A binder for this site on the Roadblock/LAMTOR2 domain-containing protein from Deinococcales faces a mixed chemical problem. Nonpolar side chains on strands and loops lie among charged groups, and covering the former risks stripping water from the latter without giving them a partner. The binder here is a nanobody (VHH), numbered sequentially along its chain rather than by an antibody convention. All structures and effects on binding below are computed predictions, presumably reasonable but not measured.

Target sequence: MDVRDILKDVAQIKGITAAAVVSLEGFVIESTSNGDAAVDLDFLGGVASSSATSAQSLIDAFGKGKMNHMMIEFDEGPVLMSTLGDFMLLTTLESAQDLGRVRFQLKKFLPQLSSALQA

Starting nanobody: QVQLVESGGGLVQPGGSLRLSCAASGFTPDFALANWYRQVPGQGLEWVTSIYGSGRTFYADSVKGRFTVSRDNPKSTVSLQMNSLKPEDTGVYYCMAYIYSDRLSRHWGQGTQVTVSS

Co-folded model of the target and the binder:
């Protein structure tokens, strides 16, 4: 199963508005959205990459190793970023109320994505 | 194993044109994203342009309107048409791509020299 197929399944998780695989440089390699959400994921890829770099610098100051996950909560719902080797999975959610369920459901997809990405 | 090979570099006068090509070997790859970077002498690696499998293109401000990136999917070739060249465009040009058929692994070419000098 390739990255495109797995990403479509991720986007079908209830509460996810969009999902993307983003490179370390911030390029959105592949993306998809669920329902009517129109999100410029190409722009968000660059912001997500910069945010992850800043978070890693903070983690380095504490000596805690590598970033695995990052969640940023906005008024309009959270963005969840998960590390996949040299890539990140970026997901946008409708509401923070969905976060626990979405994180639980993502557990089965992250290993599949990591395998498909030669991570 | 996929290899990327750049060609088309050379010496050109200011205001001239060059067309670079980047070809994949081994099989017909399914590019998710292809990029051109350049290494200017004494400076770091600079992103120049990107082209997605969809055909969407992006350009650095310094080359916008002068450079055009394109793909030929049946031939697995990415081309960079460079017009109105300036001395500051001098450098080694590299292609880099993410390839679906190789699980989105990152591939770099060996580079091709572009020299713009009067």
């Amino acid at each position: 199963m390739d990255v495109r197929d797995i990403l479509k399944d991720v986007a079908q998780i209830k509460g996810i508005t969009a999902a993307a695989v983003v490179s370390l440089e911030g390029f959105v390699i592949e993306s998809t959205s669920n329902g009517d959400a129109a999100v410029d994921l190409d722009f968000l890829g660059g912001v997500a990459s910069s945010s992850a770099t800043s978070a890693q610098s903070l983690i380095d100051a504490f000596g805690k190793g590598k970033m695995n996950h990052m969640m940023i909560e906005f008024d309009e719902g959270p963005v969840l970023m998960s590390t996949l080797g040299d890539f990140m999975l970026l997901t946008t959610l409708e509401s923070a109320q969905d976060l626990g369920r979405v994180r639980f459901q993502l557990k089965k997809f992250l290993p599949q994505l990591s395998s498909a990405l030669q991570a | 194993q996929v290899q990327l090979v750049e060609s088309g570099g050379g010496l050109v006068q200011p205001g001239g044109s060059l067309r670079l090509s980047c070809a994949a070997s081994g099989f017909t790859p399914d590019f998710a994203l292809a990029n051109w970077y350049r290494q200017v002498p004494g400076q770091g690696l600079e992103w120049v342009t990107s082209i997605y499998g969809s055909g969407r293109t992006f350009y650095a401000d310094s080359v916008k309107g002068r450079f055009t990136v394109s793909r030929d999917n049946p031939k697995s070739t990415v081309s960079l048409q460079m017009n109105s060249l300036k001395p500051e465009d001098t450098g080694v040009y590299y292609c880099m791509a993410y390839i679906y058929s190789d699980r989105l692994s990152r591939h770099w070419g060996q580079g091709t020299q572009v020299t713009v000098s009067s």

In the starting model, the binder's Leu33, Asn35 and Trp47 gather around target Phe27. Its CDR2 loop reaches target Val28 and Asp42, while CDR3 spans the strands and both ends of the target chain. Each step makes one or more replacements in the binder and is compared with the template, the best design up to that point.

The first step, Ala32Met in CDR1, is disfavored by the calculation. The alanine only grazes target Ile29, and with methionine the model finds no reliable binding arrangement. The longer side chain may lack room, though no contacts confirm this.

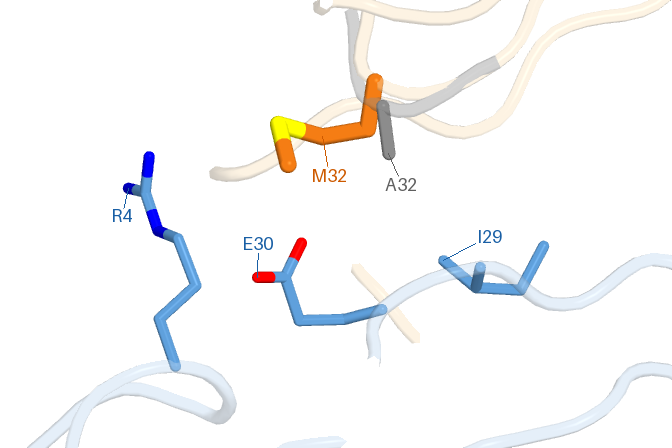
Ala32Met, overlaid on the template's pose near target Arg4, Ile29 and Glu30, with the old side chain gray, the new one orange and target residues blue. Throughout, dashed lines are the polar contacts of just the one model drawn; the text counts only contacts that most of the models share.

With Tyr52Thr + Tyr100Arg, predicted affinity falls sharply. In the template, Tyr52 of CDR2 lies against target Val28 and hydrogen-bonds to its backbone, while Tyr100 of CDR3 rests on target Arg4 and hydrogen-bonds to target Glu30. The variant cannot be placed with confidence. Threonine has less reach, and arginine would bring positive charge beside Arg4, so either could be responsible.

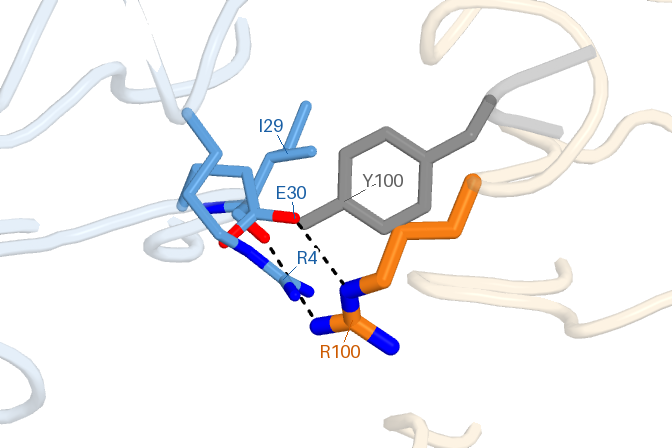
Tyr100Arg with target Arg4, Ile29 and Glu30.

Asp30Glu in CDR1 is predicted to be beneficial. Aspartate scarcely reaches target Arg4, whereas glutamate forms a salt bridge with it, and binder Tyr100 gains contact with target Val3. One extra methylene group apparently carries the same charge into pairing distance. This variant becomes the template.

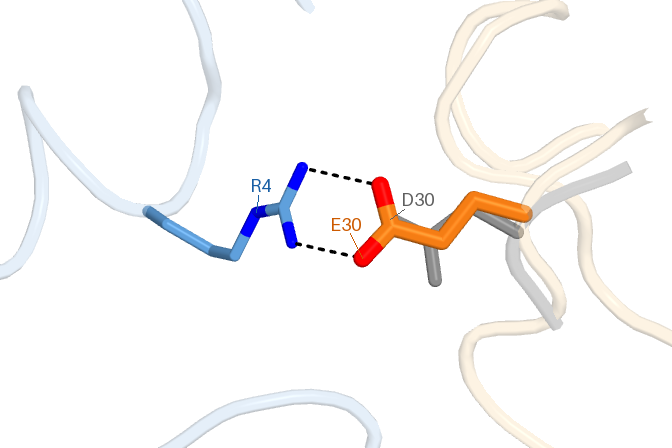
Asp30Glu with target Arg4.

Arg56Lys in CDR2 is predicted to be neutral. Arginine forms a salt bridge with target Asp42, while lysine makes no lasting contact. The pair therefore seems to contribute little, as is common when water competes for charged groups. The template keeps arginine.

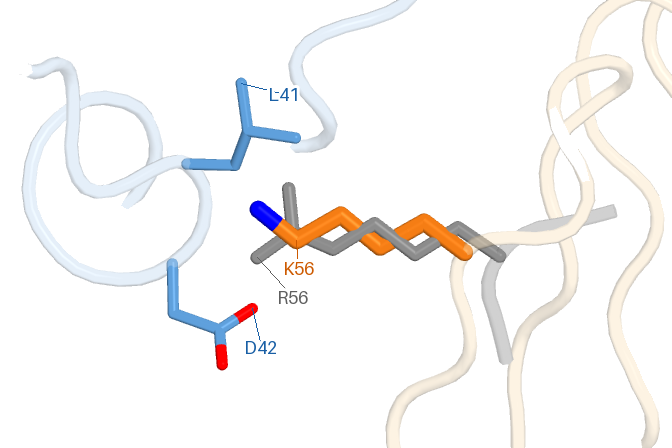
Arg56Lys with target Leu41 and Asp42.

The calculation strongly disfavors Leu33Ile + Leu104Gln. Leu33 in CDR1 touches target Phe27 and Ile29, and Leu104 in CDR3 sits among target Val3, Ile29, Phe87 and Leu117. No dependable complex emerges for the variant. A polar amide suits that oily setting poorly, but the shifted branch point at position 33 may also matter.

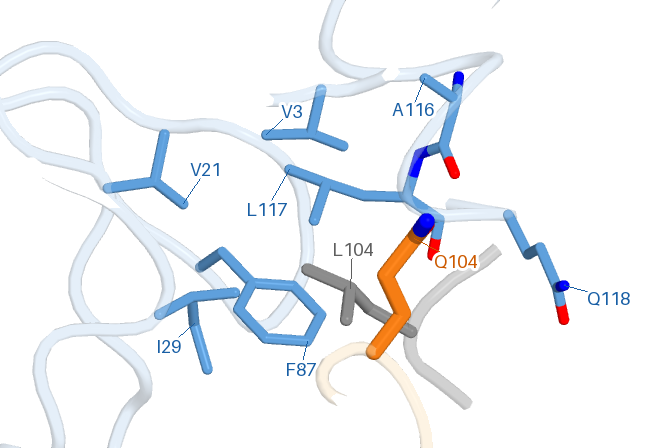
Leu104Gln with target Val3, Ile29, Phe87 and Leu117.

Ser105Gly in CDR3 is computed to be favorable. Both residues merely brush target Gln118, and the gains appear nearby. Binder Leu104 acquires a backbone-to-backbone hydrogen bond with target Ala116, and Tyr100 now leans on target Asp2 and Glu30. Glycine permits backbone angles that other residues resist, which may let the loop settle against the target. It joins the template.

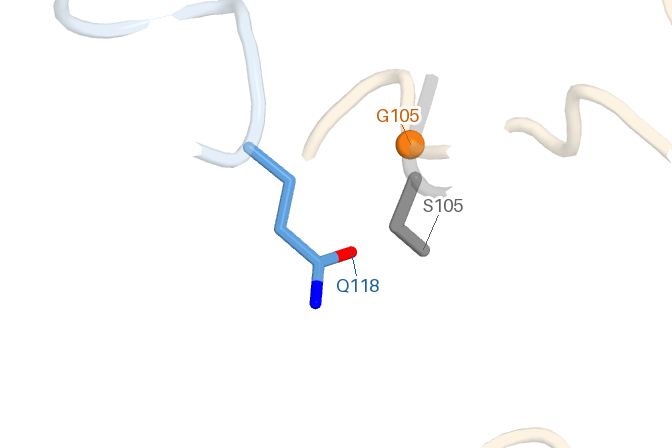
Ser105Gly with target Gln118.

Ser50Thr + Arg103Phe is predicted to be severely deleterious. Ser50 in CDR2 has only marginal contact with target Phe27, while Arg103 in CDR3 lies along target Ala116, Leu117 and Gln118. The variant's position on the target is uncertain. A rigid ring may fail to follow that stretch as arginine's flexible chain does, although crowding by threonine cannot be excluded.

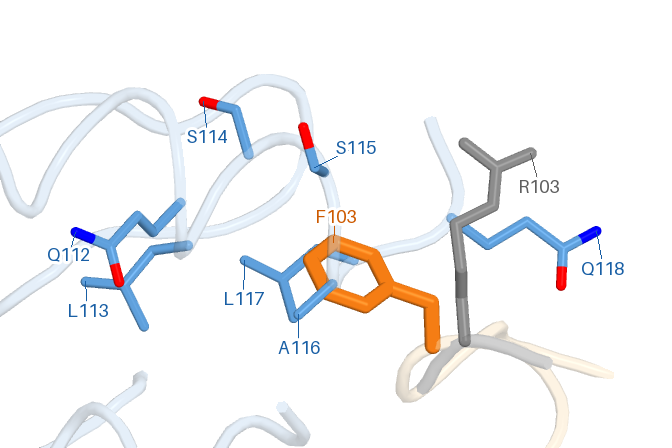
Arg103Phe, overlaid on the template's pose beside target residues Gln112 to Gln118.

For Gly53Ser + Tyr98Phe, predicted affinity rises. Position 53 in CDR2 makes no persistent contact before or after. In CDR3, Phe98 keeps the ring's packing against target Ser23, Ile29 and Phe87 but gives up the hydroxyl's hydrogen bonds to Ser23 and Glu25. Elsewhere, binder Arg106 gains a salt bridge with target Asp86, and Tyr52 loses its bond to the Val28 backbone. The hydroxyl at 98 thus appears dispensable, though neither replacement can be credited alone. Both are carried forward.

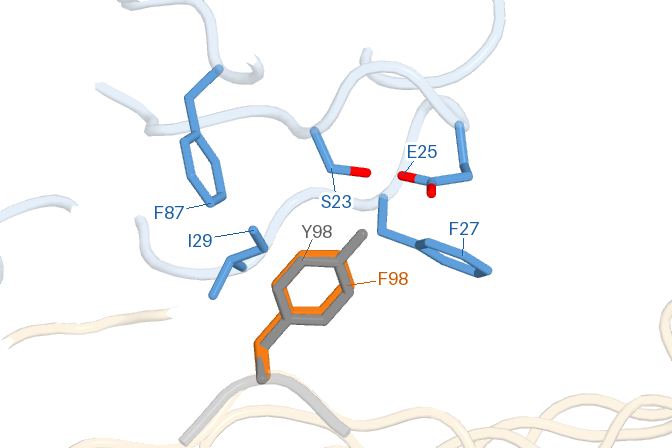
Tyr98Phe with target Ser23, Glu25, Phe27, Ile29 and Phe87.

Leu33Val + Phe98Pro is computed to be highly unfavorable. The model no longer settles on a binding mode. Valine would shorten the side chain facing target Phe27, and proline would remove the ring covering target Ser23, Ile29 and Phe87 while constraining the backbone. Both plausibly leave the nonpolar center underfilled.

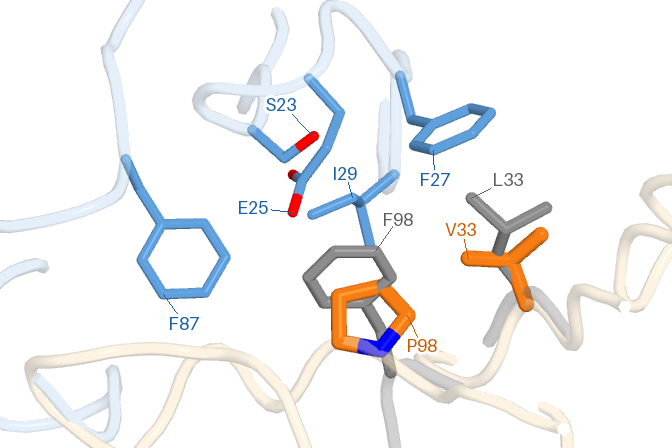
Phe98Pro and Leu33Val, overlaid on the template's pose near target Ser23, Phe27, Ile29 and Phe87.

Tyr52Ile produces a steep fall in predicted affinity. In this template the tyrosine only skims target Phe27, Val28 and Asp42, and isoleucine still skims the last two. So small a change in contacts does not explain the result. The ring may help shape the binder's own surface.

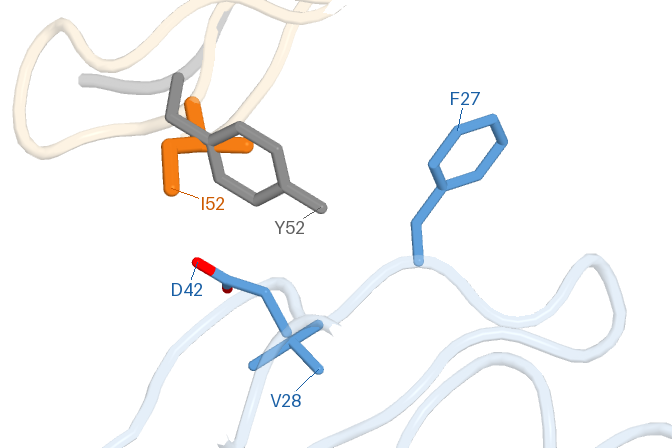
Tyr52Ile with target Phe27, Val28 and Asp42.

Arg106His in CDR3 is strongly disfavored by the calculation. Arginine forms salt bridges with target Glu25 and Asp86, whereas the histidine variant yields no trustworthy complex. Histidine is shorter and mostly uncharged at neutral pH, so it probably cannot satisfy these carboxylates.

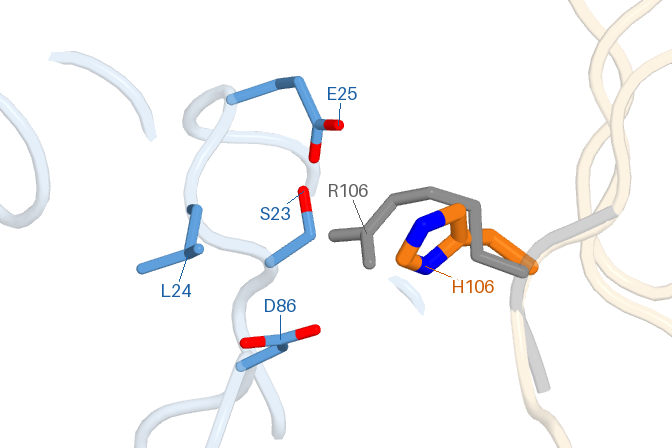
Arg106His, overlaid on the template's pose near target Glu25 and Asp86.

Tyr52Glu is predicted to be markedly deleterious. Unlike the loosely placed tyrosine, glutamate packs against target Val28 and hydrogen-bonds to its backbone, but it also brings negative charge near target Asp42. The surrounding interface shifts: binder Trp47 and Phe58 gain contact with target Phe27 as Asn35 loses it, and Phe98 and Arg103 each lose some packing. Repulsion may contribute, but uncharged isoleucine also fares badly, so loss of the aromatic ring is the more general explanation.

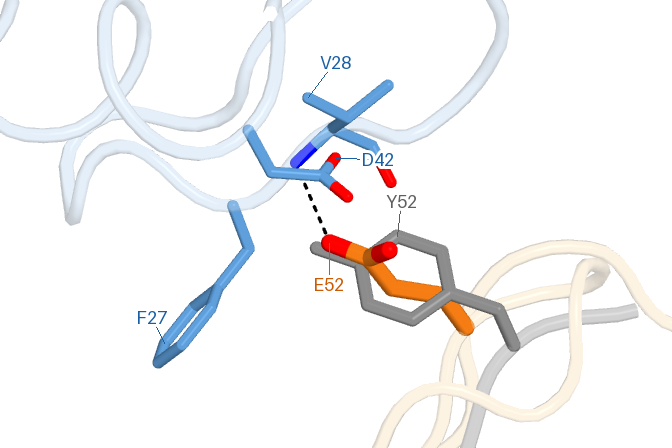
Tyr52Glu with target Phe27, Val28 and Asp42.

With Tyr52Pro + Leu104Glu, predicted affinity drops heavily, and the model cannot dock the variant convincingly. Leu104 contacts target Val3, Ile29 and Leu117, and its backbone bonds to target Ala116 and Gln118. Burying a carboxylate there should be costly, but the simultaneous loss of Tyr52 could be sufficient.

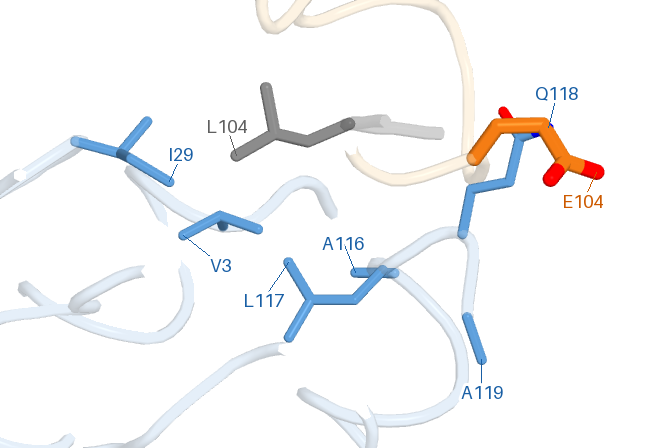
Leu104Glu, overlaid on the template's pose near target Val3, Ile29 and Ala116 to Ala119.

Leu104Trp alone is computed to be very unfavorable. No well-defined complex remains, even though tryptophan is largely nonpolar. The space among target Val3, Ile29 and Leu117 seems to select for leucine's size and shape as well as its hydrophobicity, and a bulky indole could also displace the adjoining backbone bonds.

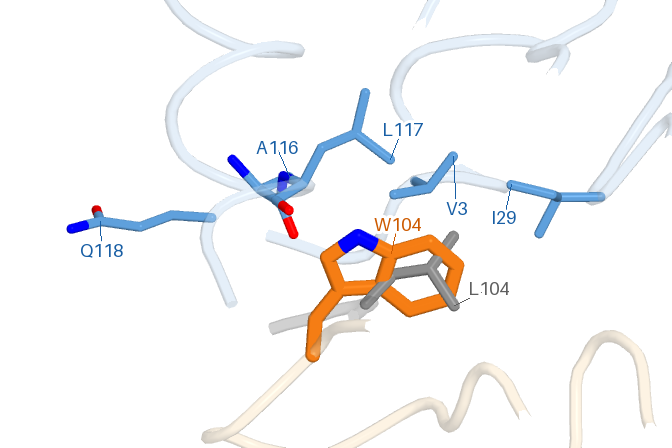
Leu104Trp with target Val3, Ile29 and Ala116 to Gln118.

The calculation favors Phe58Lys + Asp102Pro. In CDR2, a ring lying against target Asp42 gives way to a lysine that forms a salt bridge with it. Position 102 in CDR3 holds no steady contact in either form, but proline may stiffen the loop, and it removes a negative charge near an acidic surface. Either or both could account for the gain, and both enter the template.

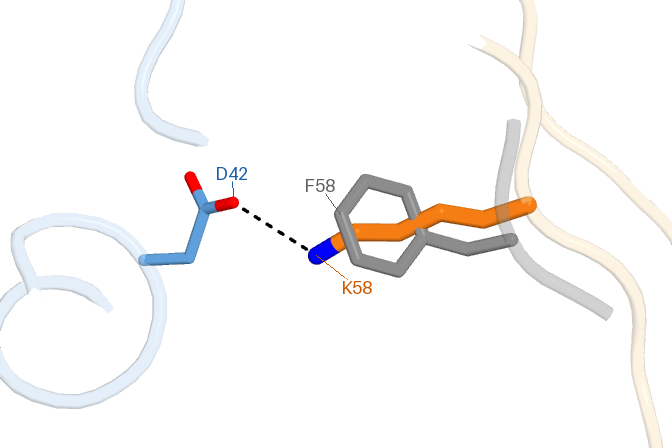
Phe58Lys with target Asp42.

Leu33Tyr + Asn35Trp is predicted to be strongly deleterious. Both original side chains, in CDR1, already touch target Phe27, and the variant has no reliable placement. Two large rings probably overfill the space that receives this phenylalanine.

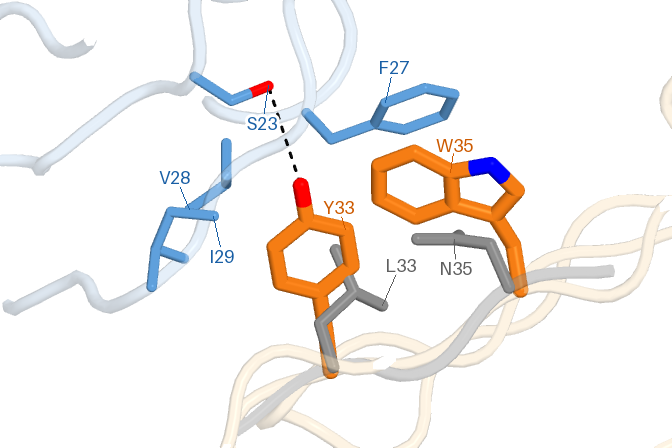
Leu33Tyr and Asn35Trp with target Ser23, Phe27, Val28 and Ile29.

Arg106Lys leaves predicted affinity essentially unchanged. Lysine keeps the salt bridge with target Glu25 but not the one with Asp86. Set beside the histidine result, this suggests that a long, positively charged side chain able to reach Glu25 is what matters. Arginine stays in the template.

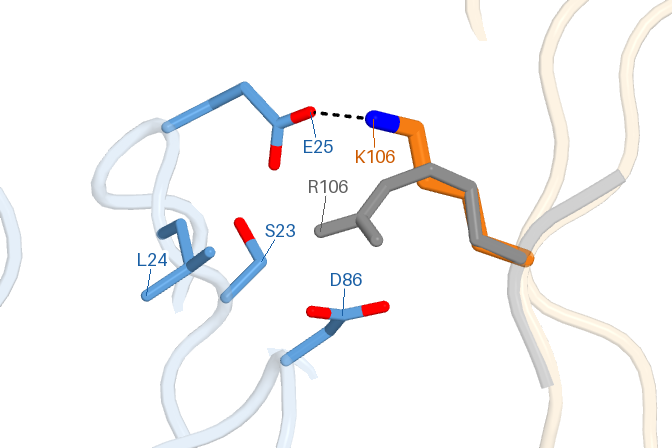
Arg106Lys with target Glu25 and Asp86.

Tyr100Trp + Arg103Leu is heavily disfavored by the calculation. Tryptophan still covers target Val3, Arg4 and Glu30, but loses the contact with Asp2 and the hydrogen bond to Glu30. Leucine retains target Ala116 and Gln118 but misses Leu117. Binder Phe98 also parts from target Phe27, and Leu104 from target Val3. The CDR3 loop appears to seat less well, though the loss cannot be assigned to one replacement.

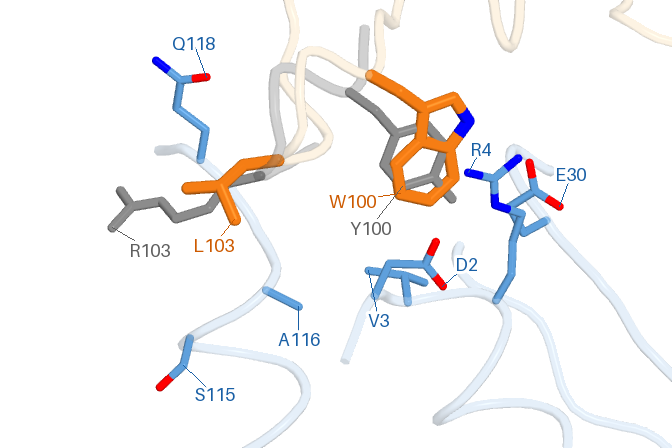
Tyr100Trp and Arg103Leu with target Asp2, Val3, Arg4, Glu30, Ala116 and Gln118.

Arg103Thr + Arg106Asp brings a large fall in predicted affinity, and the binding mode becomes uncertain. Threonine is probably too short to follow target Ala116 to Gln118 as arginine does. Aspartate would face target Glu25 and Asp86 with a like charge, consistent with the inferred preference for a cation at 106, although the two effects are not separated.

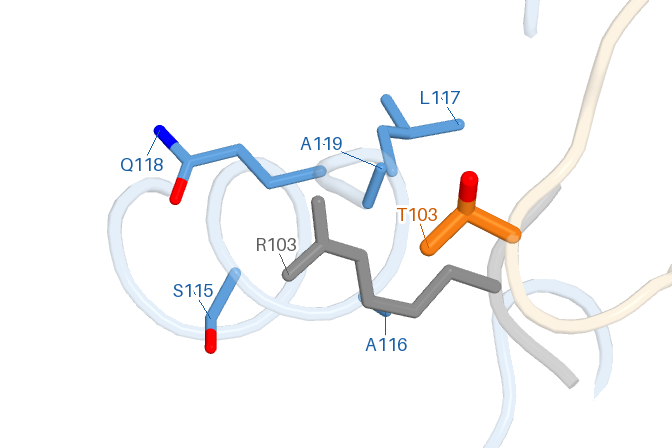
Arg103Thr with target residues Ser115 to Ala119.

The best design overall carries Asp30Glu + Gly53Ser + Phe58Lys + Tyr98Phe + Asp102Pro + Ser105Gly. It is strongly favored by the calculation over the starting nanobody, and its interface is modelled with confidence.

Final nanobody: QVQLVESGGGLVQPGGSLRLSCAASGFTPEFALANWYRQVPGQGLEWVTSIYSSGRTKYADSVKGRFTVSRDNPKSTVSLQMNSLKPEDTGVYYCMAFIYSPRLGRHWGQGTQVTVSS

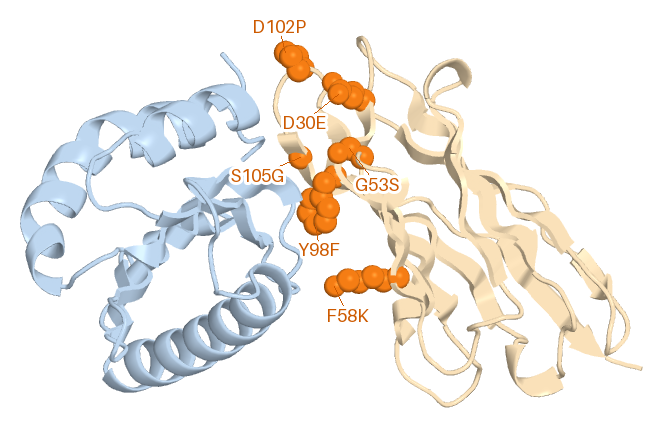
The final complex, with the target pale blue, the binder pale orange and side chains that differ from the start as orange spheres.

The predictions favor a closely fitted nonpolar center. Binder Leu33, Asn35 and Trp47 surround target Phe27, a phenyl ring at 98 covers target Ser23, Phe27, Ile29 and Phe87, and leucine at 104 fits among target Val3, Ile29 and Leu117. Along the target's C-terminal stretch, they favor the long side chain of Arg103 and backbone pairing through Leu104, with glycine at 105. Binder His107 adds a hydrogen bond to target Gln118. Tyrosine is preferred at 100, over the target's N-terminal residues and Glu30, and also at 52 despite its slight contacts.

Around this center, the predictions favor complementary charges with enough reach: glutamate at binder position 30 for target Arg4, arginine or lysine at 106 for target Glu25, and possibly lysine at 58 for target Asp42. They argue against added bulk at 32 or 104, loss of the ring at 52, and loss of the positive charge at 106. On the less direct evidence of paired replacements, it also seems best to avoid resizing the residues around target Phe27, placing a polar group at 104, or exchanging Arg103 for a shorter or more rigid side chain.